# Varying a nanobody against a streptococcal accessory protein

The surface this nanobody covers has two main parts: a helix carrying lysine, arginine and tyrosine side by side, and a nearby strand, rich in alanine and valine, whose backbone is available for hydrogen bonding. Both belong to a putative bacteriocin transport accessory protein from Streptococcus.

Target sequence: MTRYEEAVSAFEPITVAQARERIASEAKFILFMGYPTCPFCQRFVPKLSVVAKEIDAKIAYINSQDWNQAEDIQAFRKRYGIATVPALFVAENGAAKVVCDSSLSLEDIEDFIS

Starting nanobody: QVQLQESGGGLVQPGGSLRLSCAASGFTSRIASMSWVRQAPGEGREWVSSIIVSLGETYYDDSVKGRFTIARDNVKNTLYLLMDSLKSDDTAVYYCTTMVRVGRRLKNTEVWGQGTQVTVSS

The predicted pose of the binder on its target:
Amino acid sequence: MTRYEEAVSAFEPITVAQARERIASEAKFILFMGYPTCPFCQRFVPKLSVVAKEIDAKIAYINSQDWNQAEDIQAFRKRYGIATVPALFVAENGAAKVVCDSSLSLEDIEDFIS
Amino acid sequence: QVQLQESGGGLVQPGGSLRLSCAASGFTSRIASMSWVRQAPGEGREWVSSIIVSLGETYYDDSVKGRFTIARDNVKNTLYLLMDSLKSDDTAVYYCTTMVRVGRRLKNTEVWGQGTQVTVSS
Repeated sequence: MTRYEEAVSAFEPITVAQARERIASEAKFILFMGYPTCPFCQRFVPKLSVVAKEIDAKIAYINSQDWNQAEDIQAFRKRYGIATVPALFVAENGAAKVVCDSSLSLEDIEDFIS
Repeated sequence: QVQLQESGGGLVQPGGSLRLSCAASGFTSRIASMSWVRQAPGEGREWVSSIIVSLGETYYDDSVKGRFTIARDNVKNTLYLLMDSLKSDDTAVYYCTTMVRVGRRLKNTEVWGQGTQVTVSS
């Protein structure tokens, strides 16, 4: 099992439709987008997993190359300006923010999702 | 800062048409995308449509495809939603939203307007 697979195994896999519902209904929603063979995602997601475990944060996951959802993923990414993966998305009280930067430190990740 | 103000809502009969407007002001050069989101009474917010500023690409929820058209006037920084063939299910407060670049080019945050009421009733 790769480091990527180990990291995302702790996350909740969801659909784009579910992400839209959770953004609308939850006080706080955290989403990671990436795909297993992406080198930048492989660098990023183990750091996210470490931080999520440390602060007991629930992370949702969408495989950005899921062909079953390709149109929905494209629309979601365009709406929220998710130009590249890995992407870390947070919605809080209905307002979203996103960062697409695999070089974030553990501290930067914790600050973004807290 | 970016500020958004919606207008154009009202009461219309089923099958009718409305045009919503959203005027954007402030640091509008940092806007990456603009969207319409609606909220019916007692329900969650539902994404309706988006336009990508740089290339003018448009996206629609399946429930409004073929009936609603999103358009943007780049000169006036005004977003429109042309709504045709309105149904009672379209009754909602319609919000204009944007994703705005903040400082670093890879970080975006979302800004919301106050909403405009659309009521479709016989």

Residues are numbered sequentially along each chain, without an antibody numbering scheme. The nanobody's first two binding loops, CDR1 and CDR2, meet the target helix at Lys78 and Arg79. Its third loop, CDR3, reaches target Tyr80 and follows the strand from Ala96 to Cys100 in the loop beyond.

All structures here are computed, and every statement about binding is a prediction drawn from a modeled interface, not a measurement. Each design is built from and compared with the current lead, initially the starting nanobody.

## 1. p.Met99Leu

The CDR3 mutation p.Met99Leu weakens predicted binding. Methionine rests against target Tyr80, whereas the leucine variant cannot be placed reliably on the target. A shorter, branched side chain may fit the aromatic ring less well, so Met99 stays.

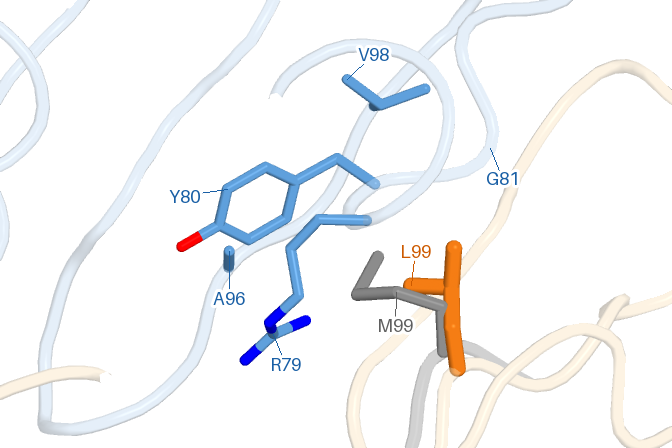
The binder's p.Met99Leu mutation, with the old side chain in gray, the new one in orange and target residues, including Tyr80, Ala96 and Val98, in blue. Here and below, any dashes link polar atoms that lie close in one sampled model; the text follows the consensus of the predictions, so the two can differ.

## 2. p.Ser33Trp/p.Asn108Met

With p.Ser33Trp/p.Asn108Met, predicted binding is weaker. In the current lead, CDR1's Ser33 hydrogen-bonds to the backbone of target Arg79, while CDR3's Asn108 bonds to the backbone at target Gly81 and Val98 and leans on the valine. The double mutant yields no trustworthy complex, and this design alone cannot separate the two effects.

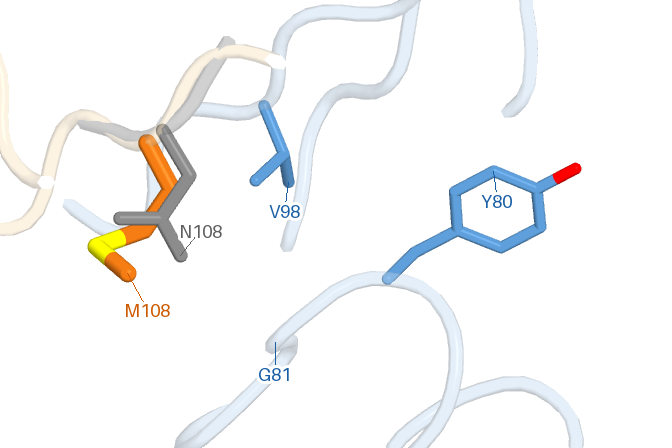
The p.Asn108Met mutation beside target Tyr80, Gly81 and Val98.

## 3. p.Ser33Trp

On its own, p.Ser33Trp also gives weaker predicted binding, and the nanobody's placement is uncertain. Serine sits close enough to bond to the backbone of target Arg79, so tryptophan's double ring probably needs more room than the site offers. This mutation could account for the previous result, leaving methionine at binder position 108 an open question.

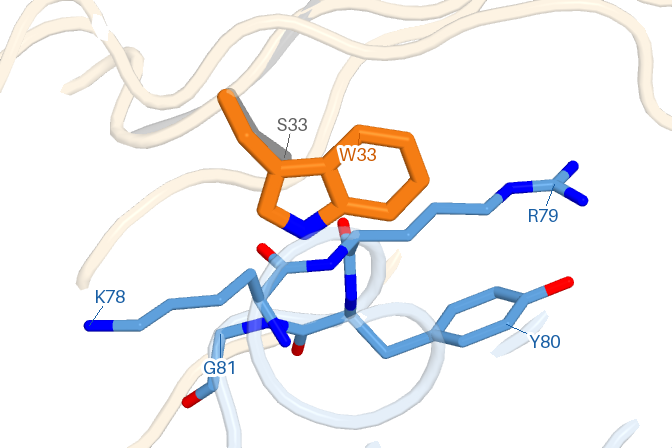
The p.Ser33Trp variant laid onto the current lead's pose, near target Lys78, Arg79, Tyr80 and Gly81.

## 4. p.Asn108Ser/p.Glu110Tyr

The CDR3 pair p.Asn108Ser/p.Glu110Tyr is predicted to bind more weakly. Both original residues hold the target strand: Asn108 at Val98, and Glu110 through hydrogen bonds and close contact with Ala96. Glu110 also forms a salt bridge with target Arg79. Losing that charge is a plausible cost, but with two mutations and no dependable structure, the cause is unresolved.

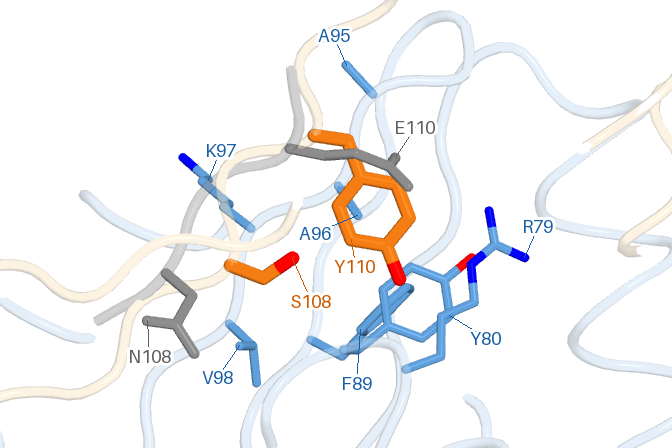
The p.Asn108Ser/p.Glu110Tyr variant overlaid on the current lead's pose, with target Arg79, Tyr80 and Ala95 through Val98.

## 5. p.Glu110Leu

After p.Glu110Leu, predicted binding is weaker, and the model settles on no convincing arrangement. Leucine's hydrocarbon side chain can neither pair with target Arg79 nor hydrogen-bond to Ala96. This suggests that hydrophobic contact is a poor substitute for glutamate's polar interactions here.

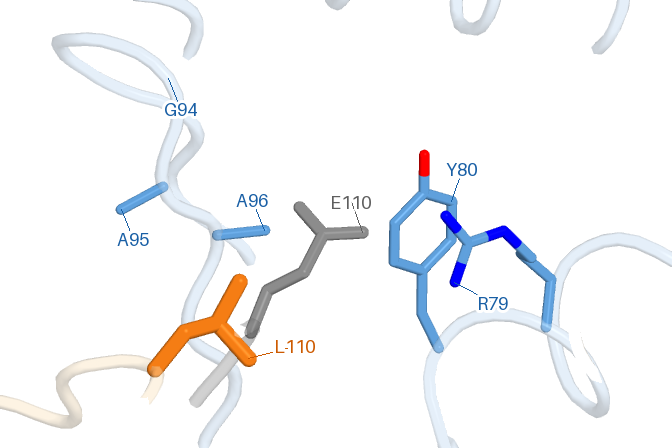
The p.Glu110Leu mutation among target Arg79, Tyr80 and Ala96.

## 6. p.Glu110Asp

The mutation p.Glu110Asp lowers predicted binding strength. Aspartate keeps the negative charge but is one carbon shorter, and its contacts cannot be assigned with confidence. Reach may matter as well as charge, since glutamate extends to target Arg79 while its backbone stays paired with Ala96.

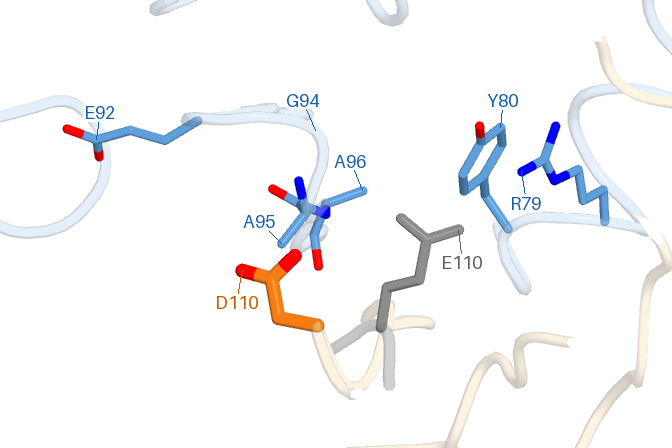
The p.Glu110Asp variant superimposed on the current lead's pose, near target Arg79, Glu92 and Ala96.

## 7. p.Thr109Asp

For p.Thr109Asp, in CDR3, the prediction is weaker binding. Threonine only grazes target Ala96 and Lys97, and the variant has no reliable bound structure. An acid near a lysine might look attractive, but proximity does not guarantee a salt bridge. The contacts do not explain this loss.

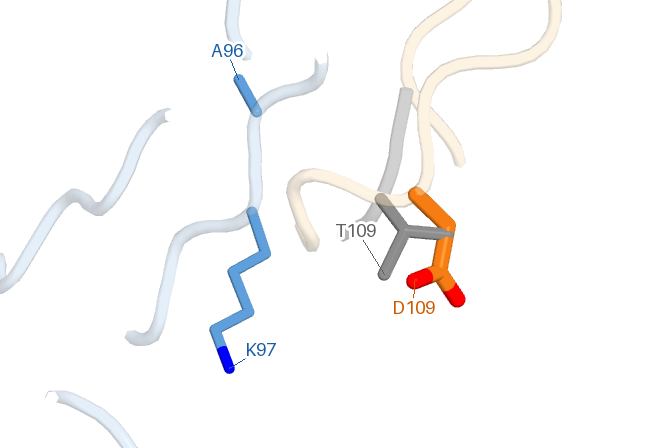
The p.Thr109Asp variant placed on the current lead's pose, beside target Ala96 and Lys97.

## 8. p.Ser33Glu

Introducing p.Ser33Glu weakens predicted binding and leaves the docking geometry in doubt. Although target Lys78 and Arg79 are positively charged, serine's partner is the Arg79 backbone. Glutamate may be too long for that space, or too costly to pull away from water.

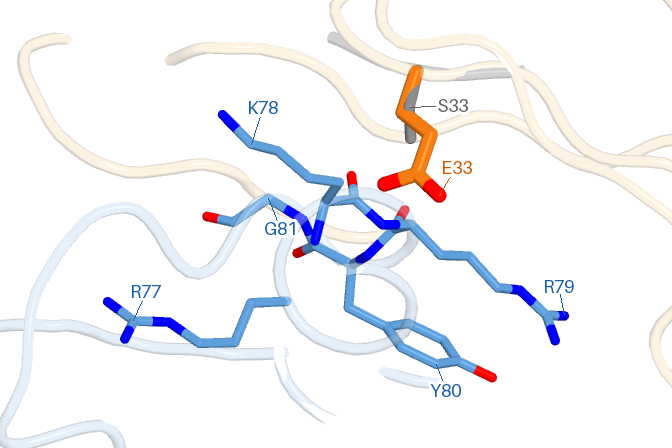
The p.Ser33Glu variant laid over the current lead's pose, with target Arg77 through Gly81.

## 9. p.Ser50Tyr

In CDR2, p.Ser50Tyr makes predicted binding weaker. Serine makes only slight contact with target Arg79, and no credible complex emerges with tyrosine. The large ring may crowd an arginine already engaged by binder Trp47 and Glu110. The starting nanobody remains the current lead.

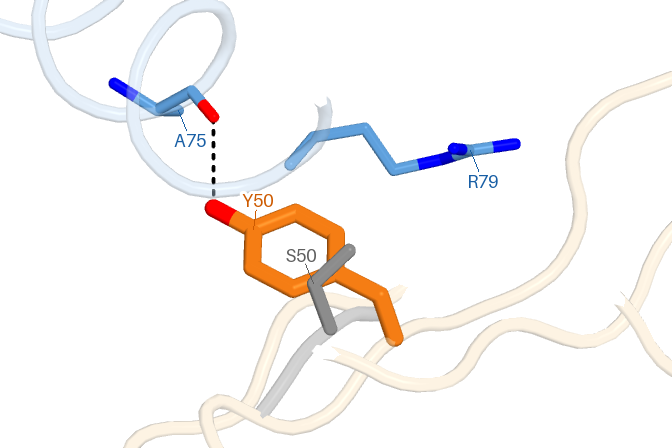
The p.Ser50Tyr mutation next to target Ala75 and Arg79.

## 10. p.Asn108Leu

With p.Asn108Leu, predicted binding is much stronger. Leucine gives up asparagine's hydrogen bond to the backbone of target Gly81 and nestles against both Gly81 and Val98, keeping the main-chain bond to Val98. The two side chains are similar in size, so this patch appears to prefer a nonpolar occupant.

The gain comes even though binder Trp47 loses contact with target Arg20, and binder Tyr59 with target Ala75. This design becomes the current lead.

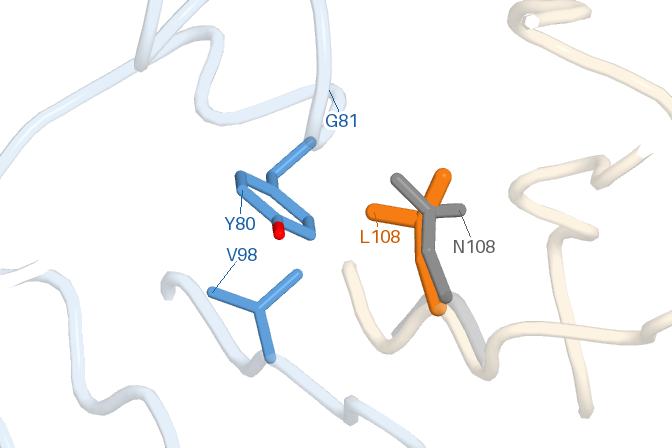
The p.Asn108Leu mutation with target Tyr80, Gly81 and Val98.

## 11. p.Tyr59Asn

Adding p.Tyr59Asn in CDR2 results in weaker predicted binding. Tyrosine lies against target Lys78, while asparagine merely brushes Ala75 and Lys78. The ring probably gives lysine's long hydrocarbon stem a surface that a small amide cannot. A new contact between binder Ser35 and target Arg79 does not make up the difference, and Tyr59 is retained.

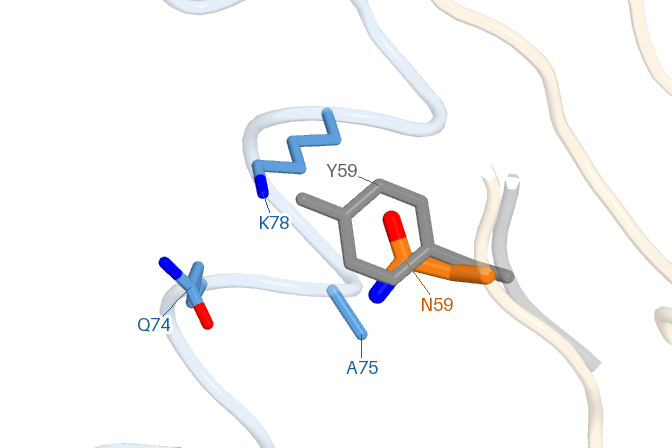
The p.Tyr59Asn mutation near target Gln74, Ala75 and Lys78.

## 12. p.Lys107Ile/p.Thr109Met

Together, p.Lys107Ile/p.Thr109Met strengthen predicted binding. In CDR3, isoleucine sits against target Val99 and Phe112 as lysine did, and methionine, like threonine, only skims target Ala96 and Lys97. Elsewhere, binder Lys65 gains a salt bridge with target Glu71.

Isoleucine plausibly suits its hydrophobic neighbors better than a charged residue does, but neither mutation is tested alone. Both carry forward in the current lead.

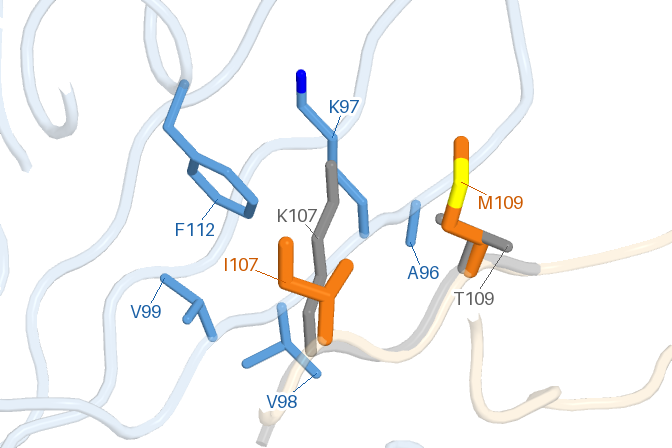
The p.Lys107Ile/p.Thr109Met mutations alongside target Ala96 through Val99 and Phe112.

## 13. p.Ser33Val

The p.Ser33Val design shows stronger predicted binding. Serine's hydrogen bond to the target Arg79 backbone gives way to light contact with Lys78, Arg79 and Gly81. Binder Lys65 loses its bridge to target Glu71, and binder Tyr59 loses a contact with target Gln74.

These changes do not readily explain the gain. Compact, uncharged valine may fit where tryptophan and glutamate do not. It joins Ile107, Leu108 and Met109 in the current lead.

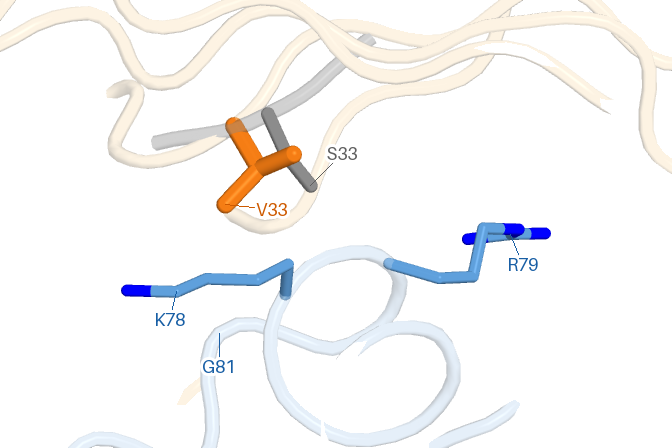
The p.Ser33Val mutation beside target Lys78, Arg79 and Gly81.

## 14. p.Ile107Met

Making p.Ile107Met leaves predicted binding essentially unchanged. Methionine meets the same target residues, Val99 and Phe112, although the salt bridge from binder Arg105 to target Asp108 disappears. The patch seems to accept more than one hydrophobic shape. The current lead keeps Ile107.

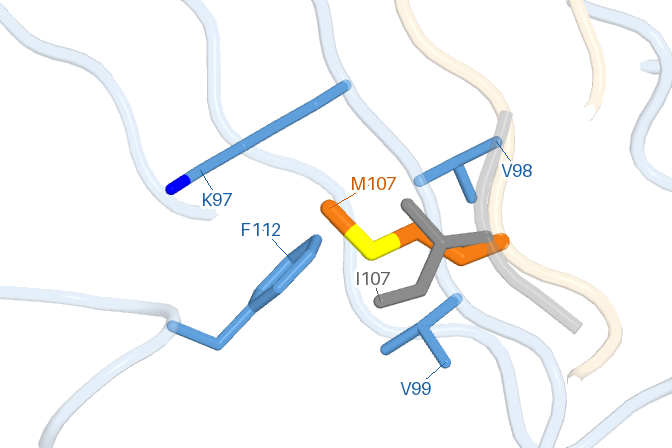
The p.Ile107Met mutation with target Lys97, Val98, Val99 and Phe112.

## 15. p.Ser35Met/p.Ile107Leu

The combination p.Ser35Met/p.Ile107Leu makes predicted binding much weaker. The partners stay the same: CDR1 position 35 touches target Arg79, and CDR3 position 107 touches target Val99 and Phe112. Contacts alone therefore offer no explanation. Methionine might crowd the arginine, but leucine's different branching could also contribute. Neither mutation is kept.

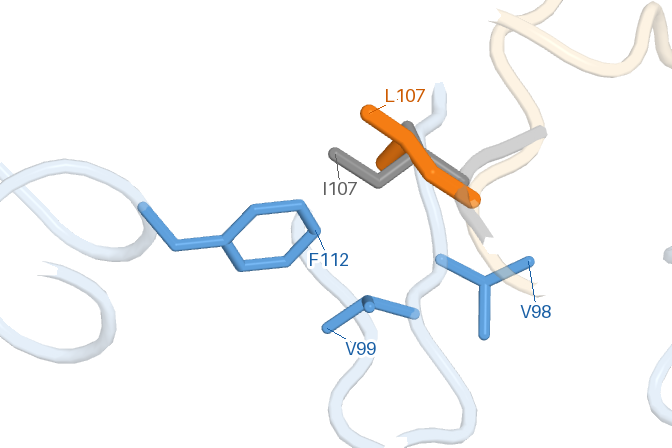
The p.Ile107Leu mutation near target Val98, Val99 and Phe112.

## 16. p.Leu108Val

With p.Leu108Val, predicted binding weakens. Valine preserves the backbone hydrogen bond and close contact with target Val98 but loses Gly81, and a new contact between binder Met109 and target Lys97 does not compensate. Leucine's extra carbon apparently lets it span the patch, and Leu108 stays.

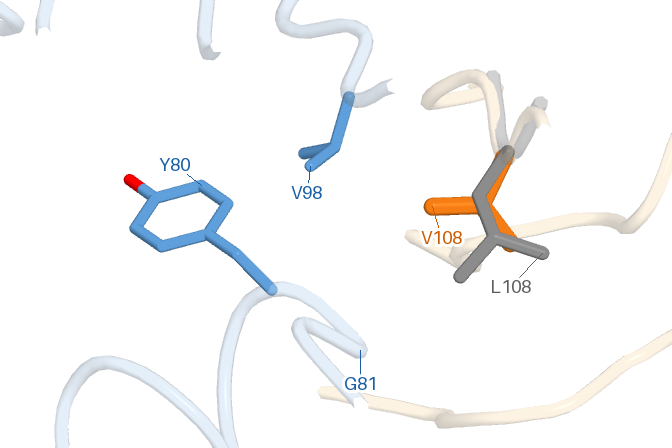
The p.Leu108Val mutation next to target Tyr80, Gly81 and Val98.

## 17. p.Ser50Asp/p.Leu106Asn

For p.Ser50Asp/p.Leu106Asn, predicted binding is far weaker. Aspartate makes fuller contact with target Arg79 than serine does, yet forms no salt bridge. In CDR3, asparagine retains the backbone hydrogen bond to target Cys100 but loses leucine's snug fit against it. An unpaired charge, the lost hydrophobic contact or both could be responsible, and the current lead stands.

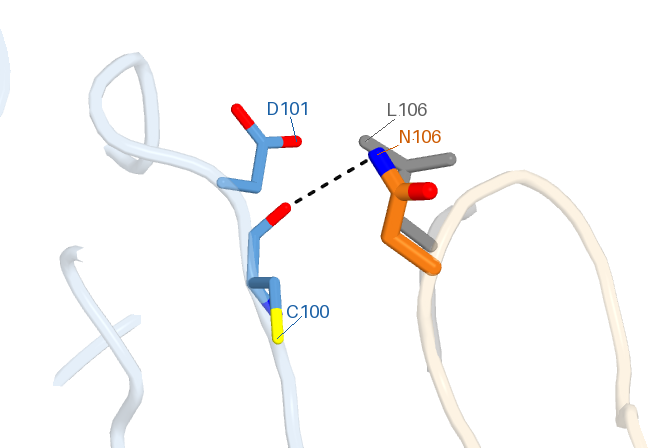
The p.Leu106Asn mutation beside target Cys100 and Asp101.

## What this target wants from a binder

Design 13 ranks highest. It carries p.Ser33Val/p.Lys107Ile/p.Asn108Leu/p.Thr109Met, and its confidently modeled complex has much stronger predicted binding than the start.

Final sequence: QVQLQESGGGLVQPGGSLRLSCAASGFTSRIAVMSWVRQAPGEGREWVSSIIVSLGETYYDDSVKGRFTIARDNVKNTLYLLMDSLKSDDTAVYYCTTMVRVGRRLILMEVWGQGTQVTVSS

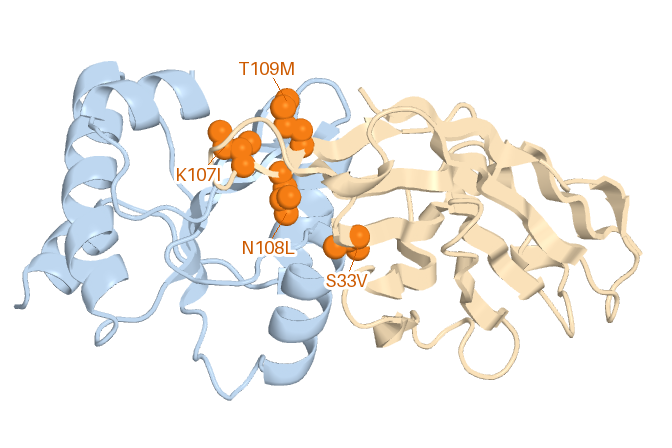
The whole final complex, with the target in pale blue, the binder in pale orange and side chains that differ from the start as orange spheres.

Along the strand, the predictions favor a CDR3 that pairs backbone to backbone, with binder Leu106, Leu108 and Glu110 bonding to target Cys100, Val98 and Ala96, respectively. Leucine at 108, nonpolar and long enough to reach target Gly81, gives the largest single gain. At binder position 107, isoleucine and methionine serve about equally against target Val99 and Phe112. Binder Met109 is peripheral, and its own contribution is unknown.

At the helix, the models favor a full-length glutamate at binder position 110 for target Arg79, methionine at 99 for Tyr80, tyrosine at 59 for Lys78, and a compact valine at 33. Binder Ser35 and Trp47 also flank target Arg79, while binder Ile52 touches Lys78 and Glu57 pairs with its charge. Beyond these, binder Arg105 forms a salt bridge with target Asp108, and binder Trp112 hydrogen-bonds to the target backbone at Gly94.

The predictions argue against large aromatic rings at binder positions 33 and 50, against shorter side chains at 59, 99, 108 and 110, and against adding acids at 33 or 109 simply because a positive target residue is near. The pairs p.Ser35Met/p.Ile107Leu and p.Ser50Asp/p.Leu106Asn fare especially poorly. Each enlarges a serine beside target Arg79, which suggests, without proving, that this arginine is best left some room.